Tuning a helical minibinder against a cyanobacterial chromosome segregation ATPase

The target is a protein from Cyanobacteriota annotated as a chromosome segregation ATPase, possibly just one domain of it. The site combines a largely hydrophobic patch of strands with the neighboring helices.

Target sequence: MLYLAQVQKKEISGEISLQLLACQNSDETWAMLFQETVLTLPPDFTQNVLNEGMLVLTDISENSQVLHIQTATNWVLELVQKYLTTGFTPDFLQQEADKAEGWRQSLTLQSQELSRRLIEVEARREQIQNLEAKLQQEKQLLESSIAQLTTPPATPPI

The starting binder, 65 residues long: SDDFDPELFRAVVLKLLAYITARARADNMGDESPEEKIRIKREFVEARRDLIEALLRFLREARRS

A model of the two together, with the target as the first chain:
Amino acid sequence: MLYLAQVQKKEISGEISLQLLACQNSDETWAMLFQETVLTLPPDFTQNVLNEGMLVLTDISENSQVLHIQTATNWVLELVQKYLTTGFTPDFLQQEADKAEGWRQSLTLQSQELSRRLIEVEARREQIQNLEAKLQQEKQLLESSIAQLTTPPATPPI
Amino acid sequence: SDDFDPELFRAVVLKLLAYITARARADNMGDESPEEKIRIKREFVEARRDLIEALLRFLREARRS
């Protein structure tokens, strides 16, 4: 199985180990390995000039034996060519950053528009409340008038 | 001779693999529920943005040397 790993070199023993970072599930999918999985290299592999922090592509057997190791650099370049067809140049990446800033500016404008609409809604709500209060007052006056026409004066209308 | 910052390079490679995986899932959607399709598309957009950010940081550092 194919893994992406990072070289670890222990200062005291000089022992070289591989921290497994990702495993290939299929031709086009990778599983990230979040748990600390470390494999100690046999001494024969130390002659390949493995330095602390290097990324390597490694083939590991089902018995956790390292079958092959190579530096990841050329493989990453091949992946970039295969999957990143636009070419990630500095100019292209700057254009993508400008798009992201444009999206932020658009969101700011939408937030300002929402605030303006909220103020308008509150003003309309206040107008409706004033109308409701006015109608309620007219209703109370009408009910009081009806009560005076039908009620003896023993109890004042309220 | 190319002096790669190991941490920035690691970030690029991991984000690249996440992008490739998310792209493959988005390209191979079939019988997923509508909710799962939305999640797959969101993960693809996020993985693309994360990769672009990692690449910009890596290239900015490479140009300073």

All structures and binding changes here are computed, and none has been measured.

At the start, the binder's first helix lays Phe9, Val13, Leu17 and Ile20 across target Leu4, Trp30, Leu55, Trp75, Val76, Leu79 and Tyr83. On its second helix, Arg48 forms a salt bridge with target Glu96 and Leu51 touches target Leu84. Each trial edits the parent sequence, meaning the best design so far.

Trial 1 makes Ala24Arg and Leu56Tyr, under which predicted affinity hardly moves. Ala24 rests against target Glu28. Arginine adds a salt bridge there and reaches target Thr29, but it also approaches the target's positive Lys82, which may cancel the benefit. Binder position 56 has no steady contact either way. The parent sequence stays.

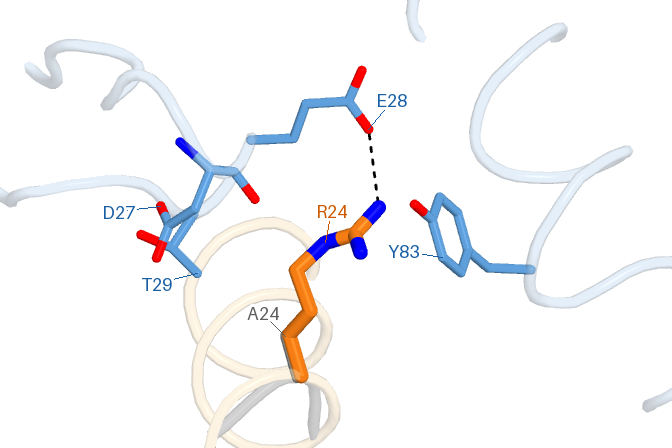
Ala24Arg near target Glu28 and Thr29, with the old binder laid onto the new pose, the old side chain gray, the new one orange and target residues blue. The close-ups each come from a single predicted structure, whose polar contacts are dashed; the discussion ignores those that don't recur across predictions.

In trial 2, the Leu17Val and Ile20Leu variant is predicted to bind far less avidly than the parent sequence. Leu17 normally sits among target Leu4, Trp30 and Trp75, and Ile20 against target Glu28, Leu79 and Tyr83. The variant cannot be placed reliably, which suggests that hydrophobicity alone is not enough at one or both positions.

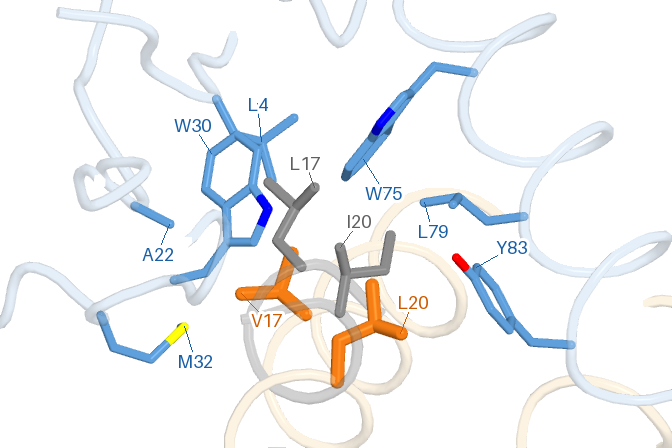
Leu17Val and Ile20Leu with target Leu4, Trp30, Trp75, Leu79 and Tyr83.

After Thr21Leu and Leu55Ile in trial 3, modelled binding deteriorates sharply. Thr21 touches target Thr29 and hydrogen bonds to the backbone of target Trp30, while binder Leu55 has no steady contact. A leucine side chain cannot make that bond, a plausible cause, though there is no trustworthy pose to check.

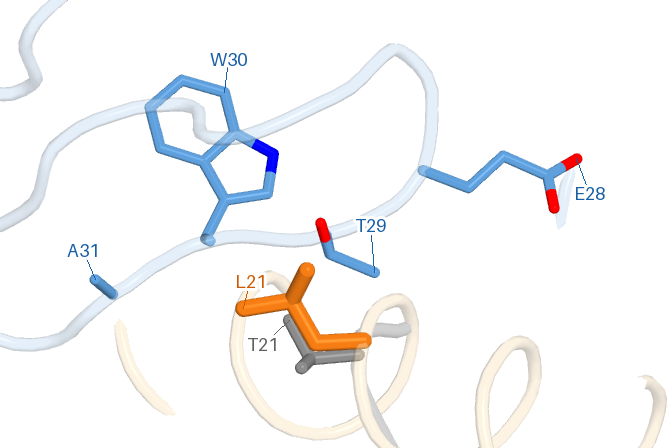
Thr21Leu laid onto the earlier pose, beside target Thr29 and Trp30.

Trial 4 brings Leu17Ile and Ala24Ser, and computed affinity declines relative to the parent sequence. Ile17 keeps both target tryptophans but trades target Leu4 for Met32, and Ser24 adds a hydrogen bond to target Glu28. Branching nearer the backbone may fit the pocket less well, though the edits are not separated.

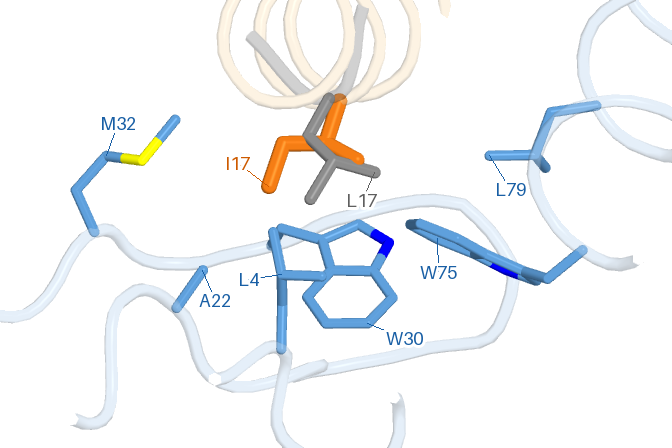
Leu17Ile among target Leu4, Trp30, Met32 and Trp75.

Under Val13Thr and Leu56Ile in trial 5, predicted affinity moves upward. Threonine, close to valine in shape, touches the same target Leu4, Leu55 and Val76, and binder position 56 still lacks a steady contact. The pose shifts, bringing binder Phe4 and Phe9 onto target Thr73 and binder Leu16 onto target Val80, while binder Arg23 loses its hydrogen bond to the backbone of target Tyr83. The edited residues' own contacts do not explain the gain. Both edits enter the parent sequence.

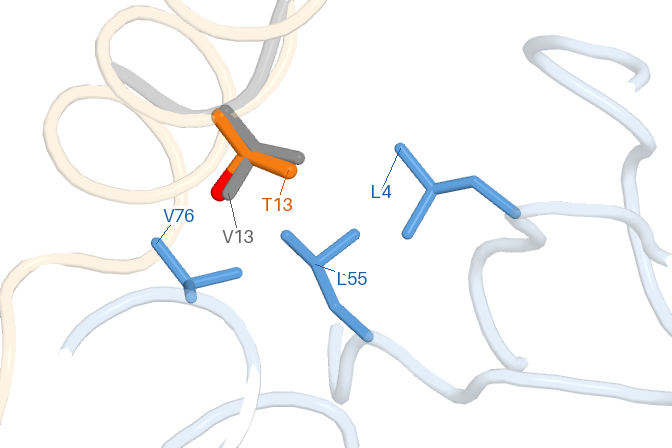
Val13Thr with target Leu4, Leu55 and Val76, the old binder laid onto the new pose.

Trial 6, the Thr13Val and Ile20Phe variant, is expected to bind less avidly than the parent sequence. Position 13 keeps its partners, while Phe20 leaves target Glu28 for Lys82. The binder shifts and gives up its new contacts with target Thr73 and Val80. Either the reversion or the bulky ring could be responsible.

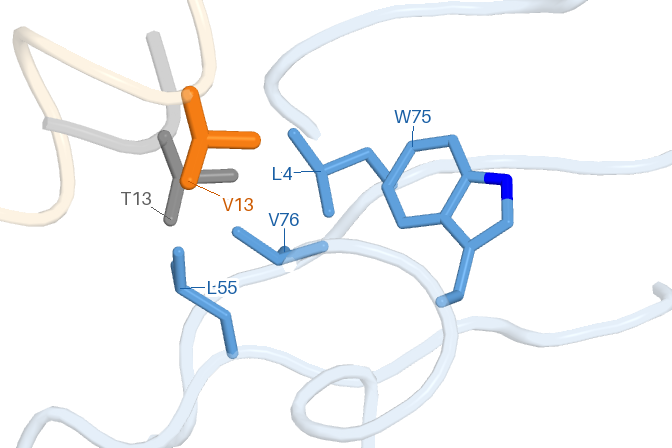
Thr13Val against target Leu4, Leu55, Trp75 and Val76.

After Thr13Met and Phe44Thr in trial 7, predicted binding deteriorates greatly. Met13 exchanges target Leu4 for Trp75, and Thr44 only grazes target Trp103, where phenylalanine had no steady partner. The pose again loses target Thr73 and Val80, perhaps because methionine is too long for this spot.

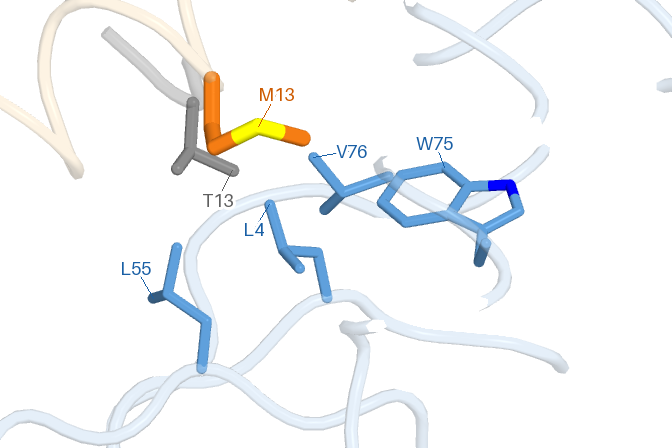
Thr13Met against target Leu4, Leu55, Trp75 and Val76.

Trial 8 brings Arg48Tyr and Leu55Ile, and computed affinity improves over the parent sequence. In that parent, Arg48 merely leans on target Phe88. Tyr48 hydrogen bonds to target Glu96 and lies against target Ala100 and Trp103, a mixed surface that plausibly suits a ring with a hydroxyl. Binder position 55 moves from target Val80 to Leu93. As the pose shifts, binder Glu35 and Ile38 reach farther along the target helix, to Gln110, Ser111 and Leu114. Both edits are carried forward and share the credit.

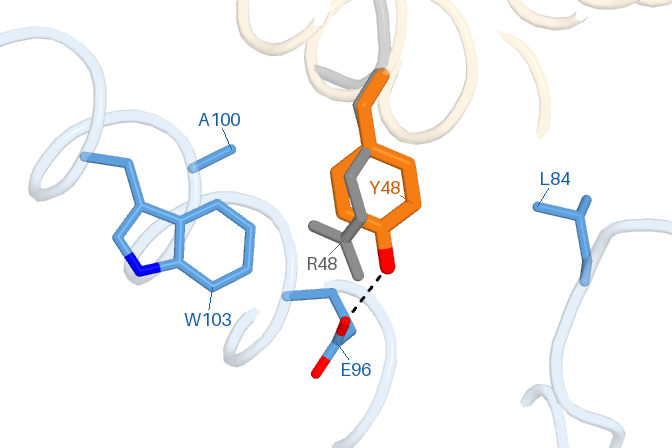
Arg48Tyr with target Glu96, Ala100 and Trp103, the old binder laid onto the new pose.

Under Pro6Gln and Arg42Phe in trial 9, predicted affinity stays about level. Gln6 sits more firmly on target Gly53 than proline does. Phe42 keeps target Leu107, adds Thr108 and removes a positive charge near target Arg104. Binder Glu7 and Glu46 lose their contacts with target Gln6 and Arg104, possibly offsetting this. Neither edit is kept.

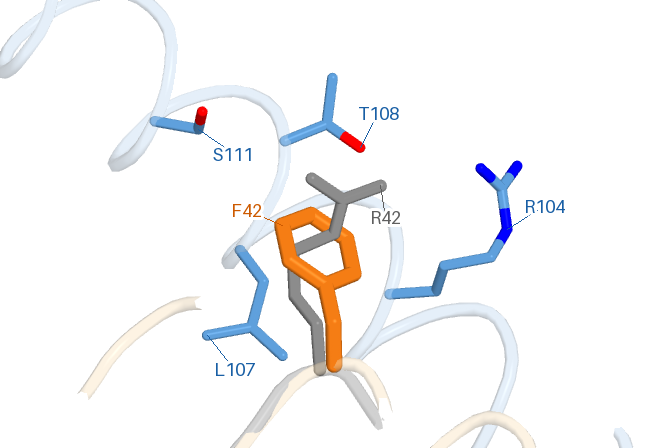
Arg42Phe near target Arg104, Leu107 and Thr108.

In trial 10, the Ile20Ala and Ala24Met variant is predicted to bind much less avidly than the parent sequence. Ala20 loses target Glu28 and Leu79 and scarcely reaches Tyr83, while position 24 moves from target Glu28 to Thr29. An unfilled hydrophobic space at position 20 is a reasonable explanation.

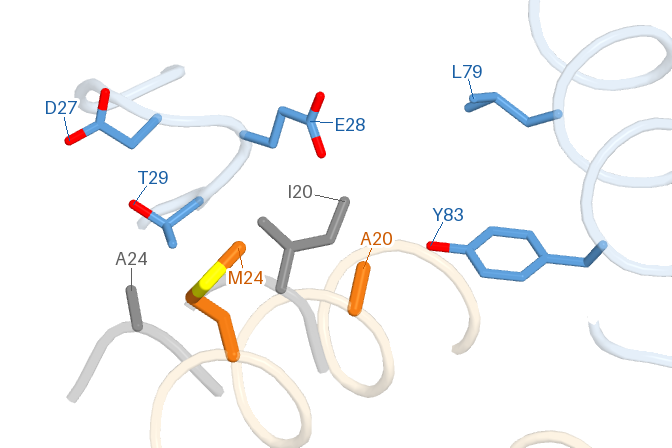
Ile20Ala and Ala24Met with target Glu28, Thr29, Leu79 and Tyr83.

After Arg42Phe and Arg60Glu in trial 11, modelled binding remains comparable. Phe42 retains target Leu107, and binder position 60 has no steady contact with either charge. Again, removing the like charge beside target Arg104 brings no evident net benefit, and the parent sequence stands.

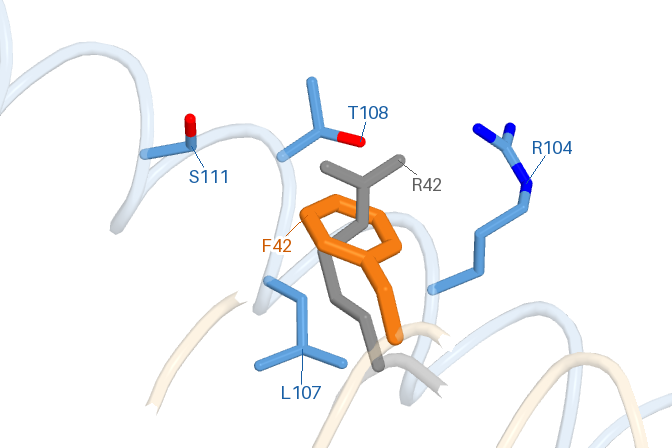
Arg42Phe beside target Arg104, Leu107, Thr108 and Ser111.

Trial 12 brings Leu17Tyr and Arg23Glu, and computed affinity falls far below that of the parent sequence. No dependable pose emerges. Tyrosine may be too large and polar for leucine's place by the target tryptophans, and glutamate cannot donate the hydrogen bond that Arg23 makes, in this parent, to the backbone of target Tyr83.

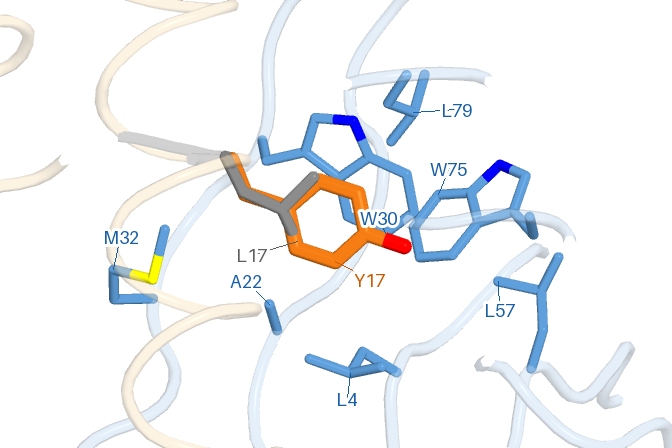
Leu17Tyr laid onto the earlier pose, among target Leu4, Trp30 and Trp75.

Under Arg23Ile and Arg49Met in trial 13, predicted affinity is essentially unchanged. Ile23 still touches target Tyr83 without the hydrogen bond, so that bond looks dispensable. Met49 lies along target Ala100, Glu101 and Arg104, giving up both a salt bridge to Glu101 and a repulsion from Arg104, which may balance. The edits are not retained.

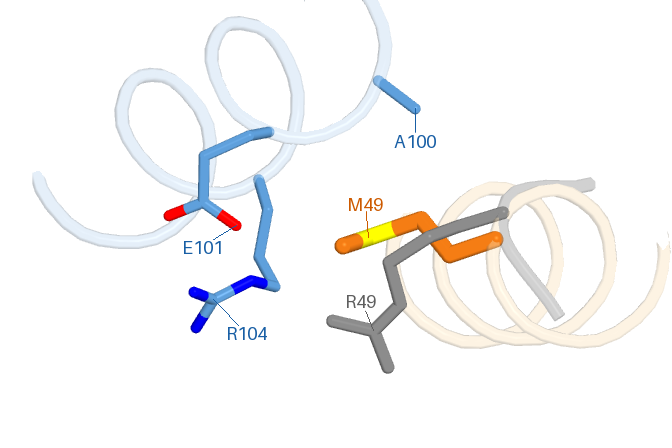
Arg49Met with target Ala100, Glu101 and Arg104.

Trial 14, the Thr13Val and Glu43Asp variant, is expected to bind less avidly than the parent sequence. Val13 has threonine's partners and position 43 has no steady contact before or after, but binder Phe9 loses target Thr73. Together with trials 5 and 6, this suggests a preference for threonine, although it is never tested alone and its contacts do not show why.

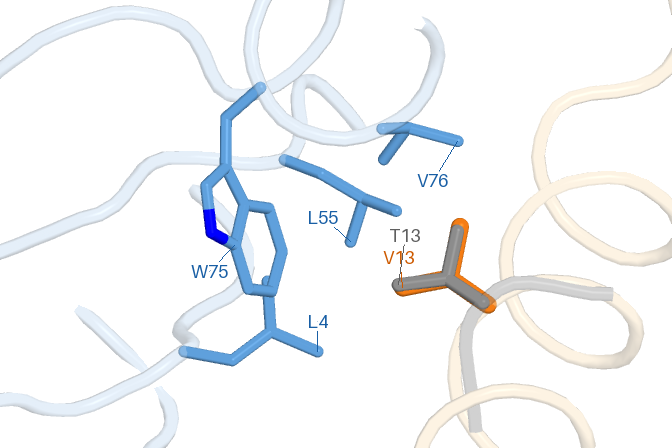
Thr13Val beside target Leu4, Leu55, Trp75 and Val76.

After Ile20Trp and Leu59Glu in trial 15, predicted binding deteriorates severely. Of isoleucine's partners, Trp20 keeps only target Leu79, and the shifted pose separates binder Leu17 from target Leu4. Position 59 goes from brushing target Phe88 and Leu93 to brushing target Leu84. Both the oversized ring and a charge near hydrophobic residues could contribute.

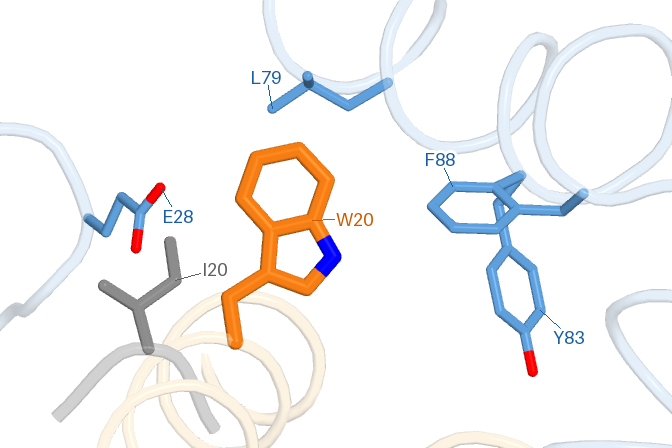
Ile20Trp with target Glu28, Leu79, Tyr83 and Phe88.

Trial 16 brings Tyr19Val and Thr21Phe, and computed affinity declines steeply. Val19 loses tyrosine's contact with target Leu84. Phe21 only skims target Thr29 and Trp30, without the backbone hydrogen bond, and binder Leu17 loses target Leu4 and Trp75. As in trial 3, the result fits a role for Thr21 in seating the helix.

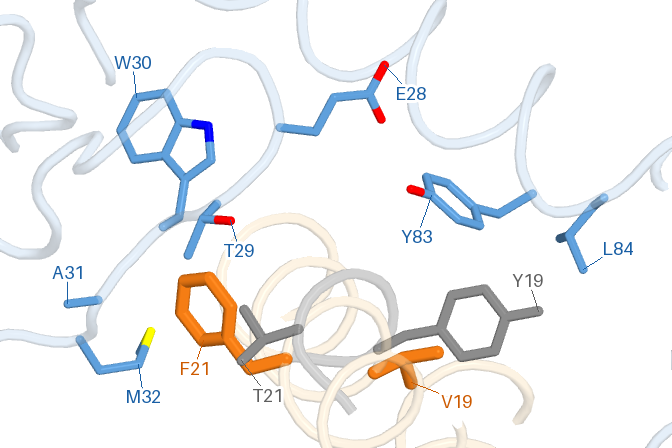
Thr21Phe and Tyr19Val with target Thr29, Trp30, Tyr83 and Leu84.

Under Leu17Lys and Leu51Val in trial 17, predicted affinity drops a long way. The binder's placement becomes uncertain. Putting a charge among target Leu4, Trp30 and Trp75 is probably costly, and valine may fall short of target Leu84, which Leu51 reaches.

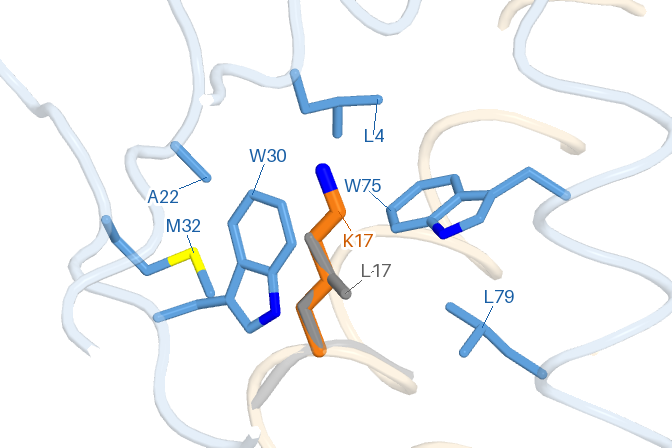
Leu17Lys laid onto the earlier pose, among target Leu4, Trp30 and Trp75.

In trial 18, the Phe9Gln and Ala24Val variant is predicted to bind far less avidly than the parent sequence. Phe9 covers target Leu55, Thr73 and Val76, whereas glutamine keeps only Leu55. Val24 adds target Thr29, but the pose shifts and binder Leu17, Ile20 and Arg23 all lose some packing. The missing aromatic ring may be what loosens the helix.

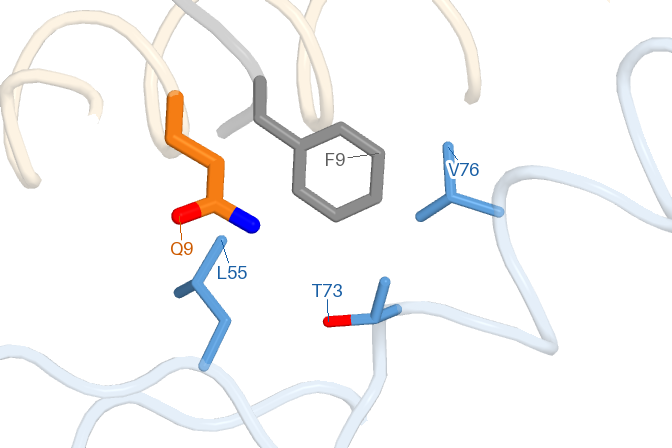
Phe9Gln with target Leu55, Thr73 and Val76.

The best design overall comes from trial 8. It carries Val13Thr, Arg48Tyr, Leu55Ile and Leu56Ile, has a confidently modelled interface, and is predicted to bind better than the start.

Final sequence: SDDFDPELFRAVTLKLLAYITARARADNMGDESPEEKIRIKREFVEAYRDLIEAIIRFLREARRS

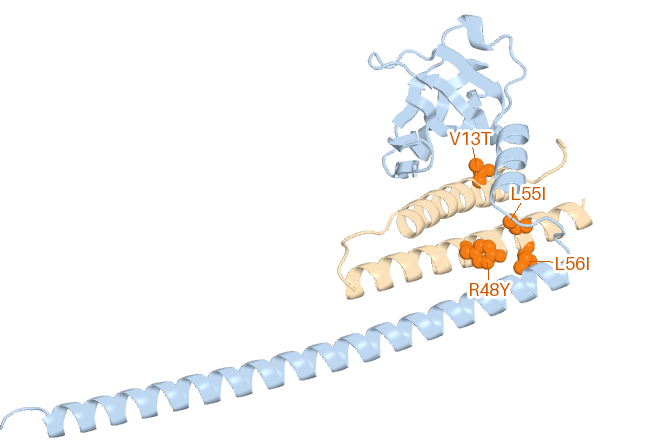
The whole final complex, target pale blue and binder pale orange, with side chains that differ from the start as orange spheres.

So what does this target want? Since edits always come in pairs, preferences at single positions are inferences. On the binder's first helix, the predictions favor a close fit: aromatic Phe9, small Thr13, Leu17 by the target tryptophans, medium-sized Ile20 against target Leu79 and Tyr83, and Thr21 bonding to the target backbone. On the second helix, they favor Tyr48 against target Glu96, Ala100 and Trp103, with hydrophobic Ile55 and Ile56 on target Leu93. Binder positions 23, 42 and 49 accept the hydrophobic replacements tried, without a predicted gain.

The predictions argue against replacing Leu17, even conservatively, and against shrinking or enlarging Ile20. They also disfavor a polar residue at binder position 9, a long one at 13, or a bulky hydrophobic one at 21.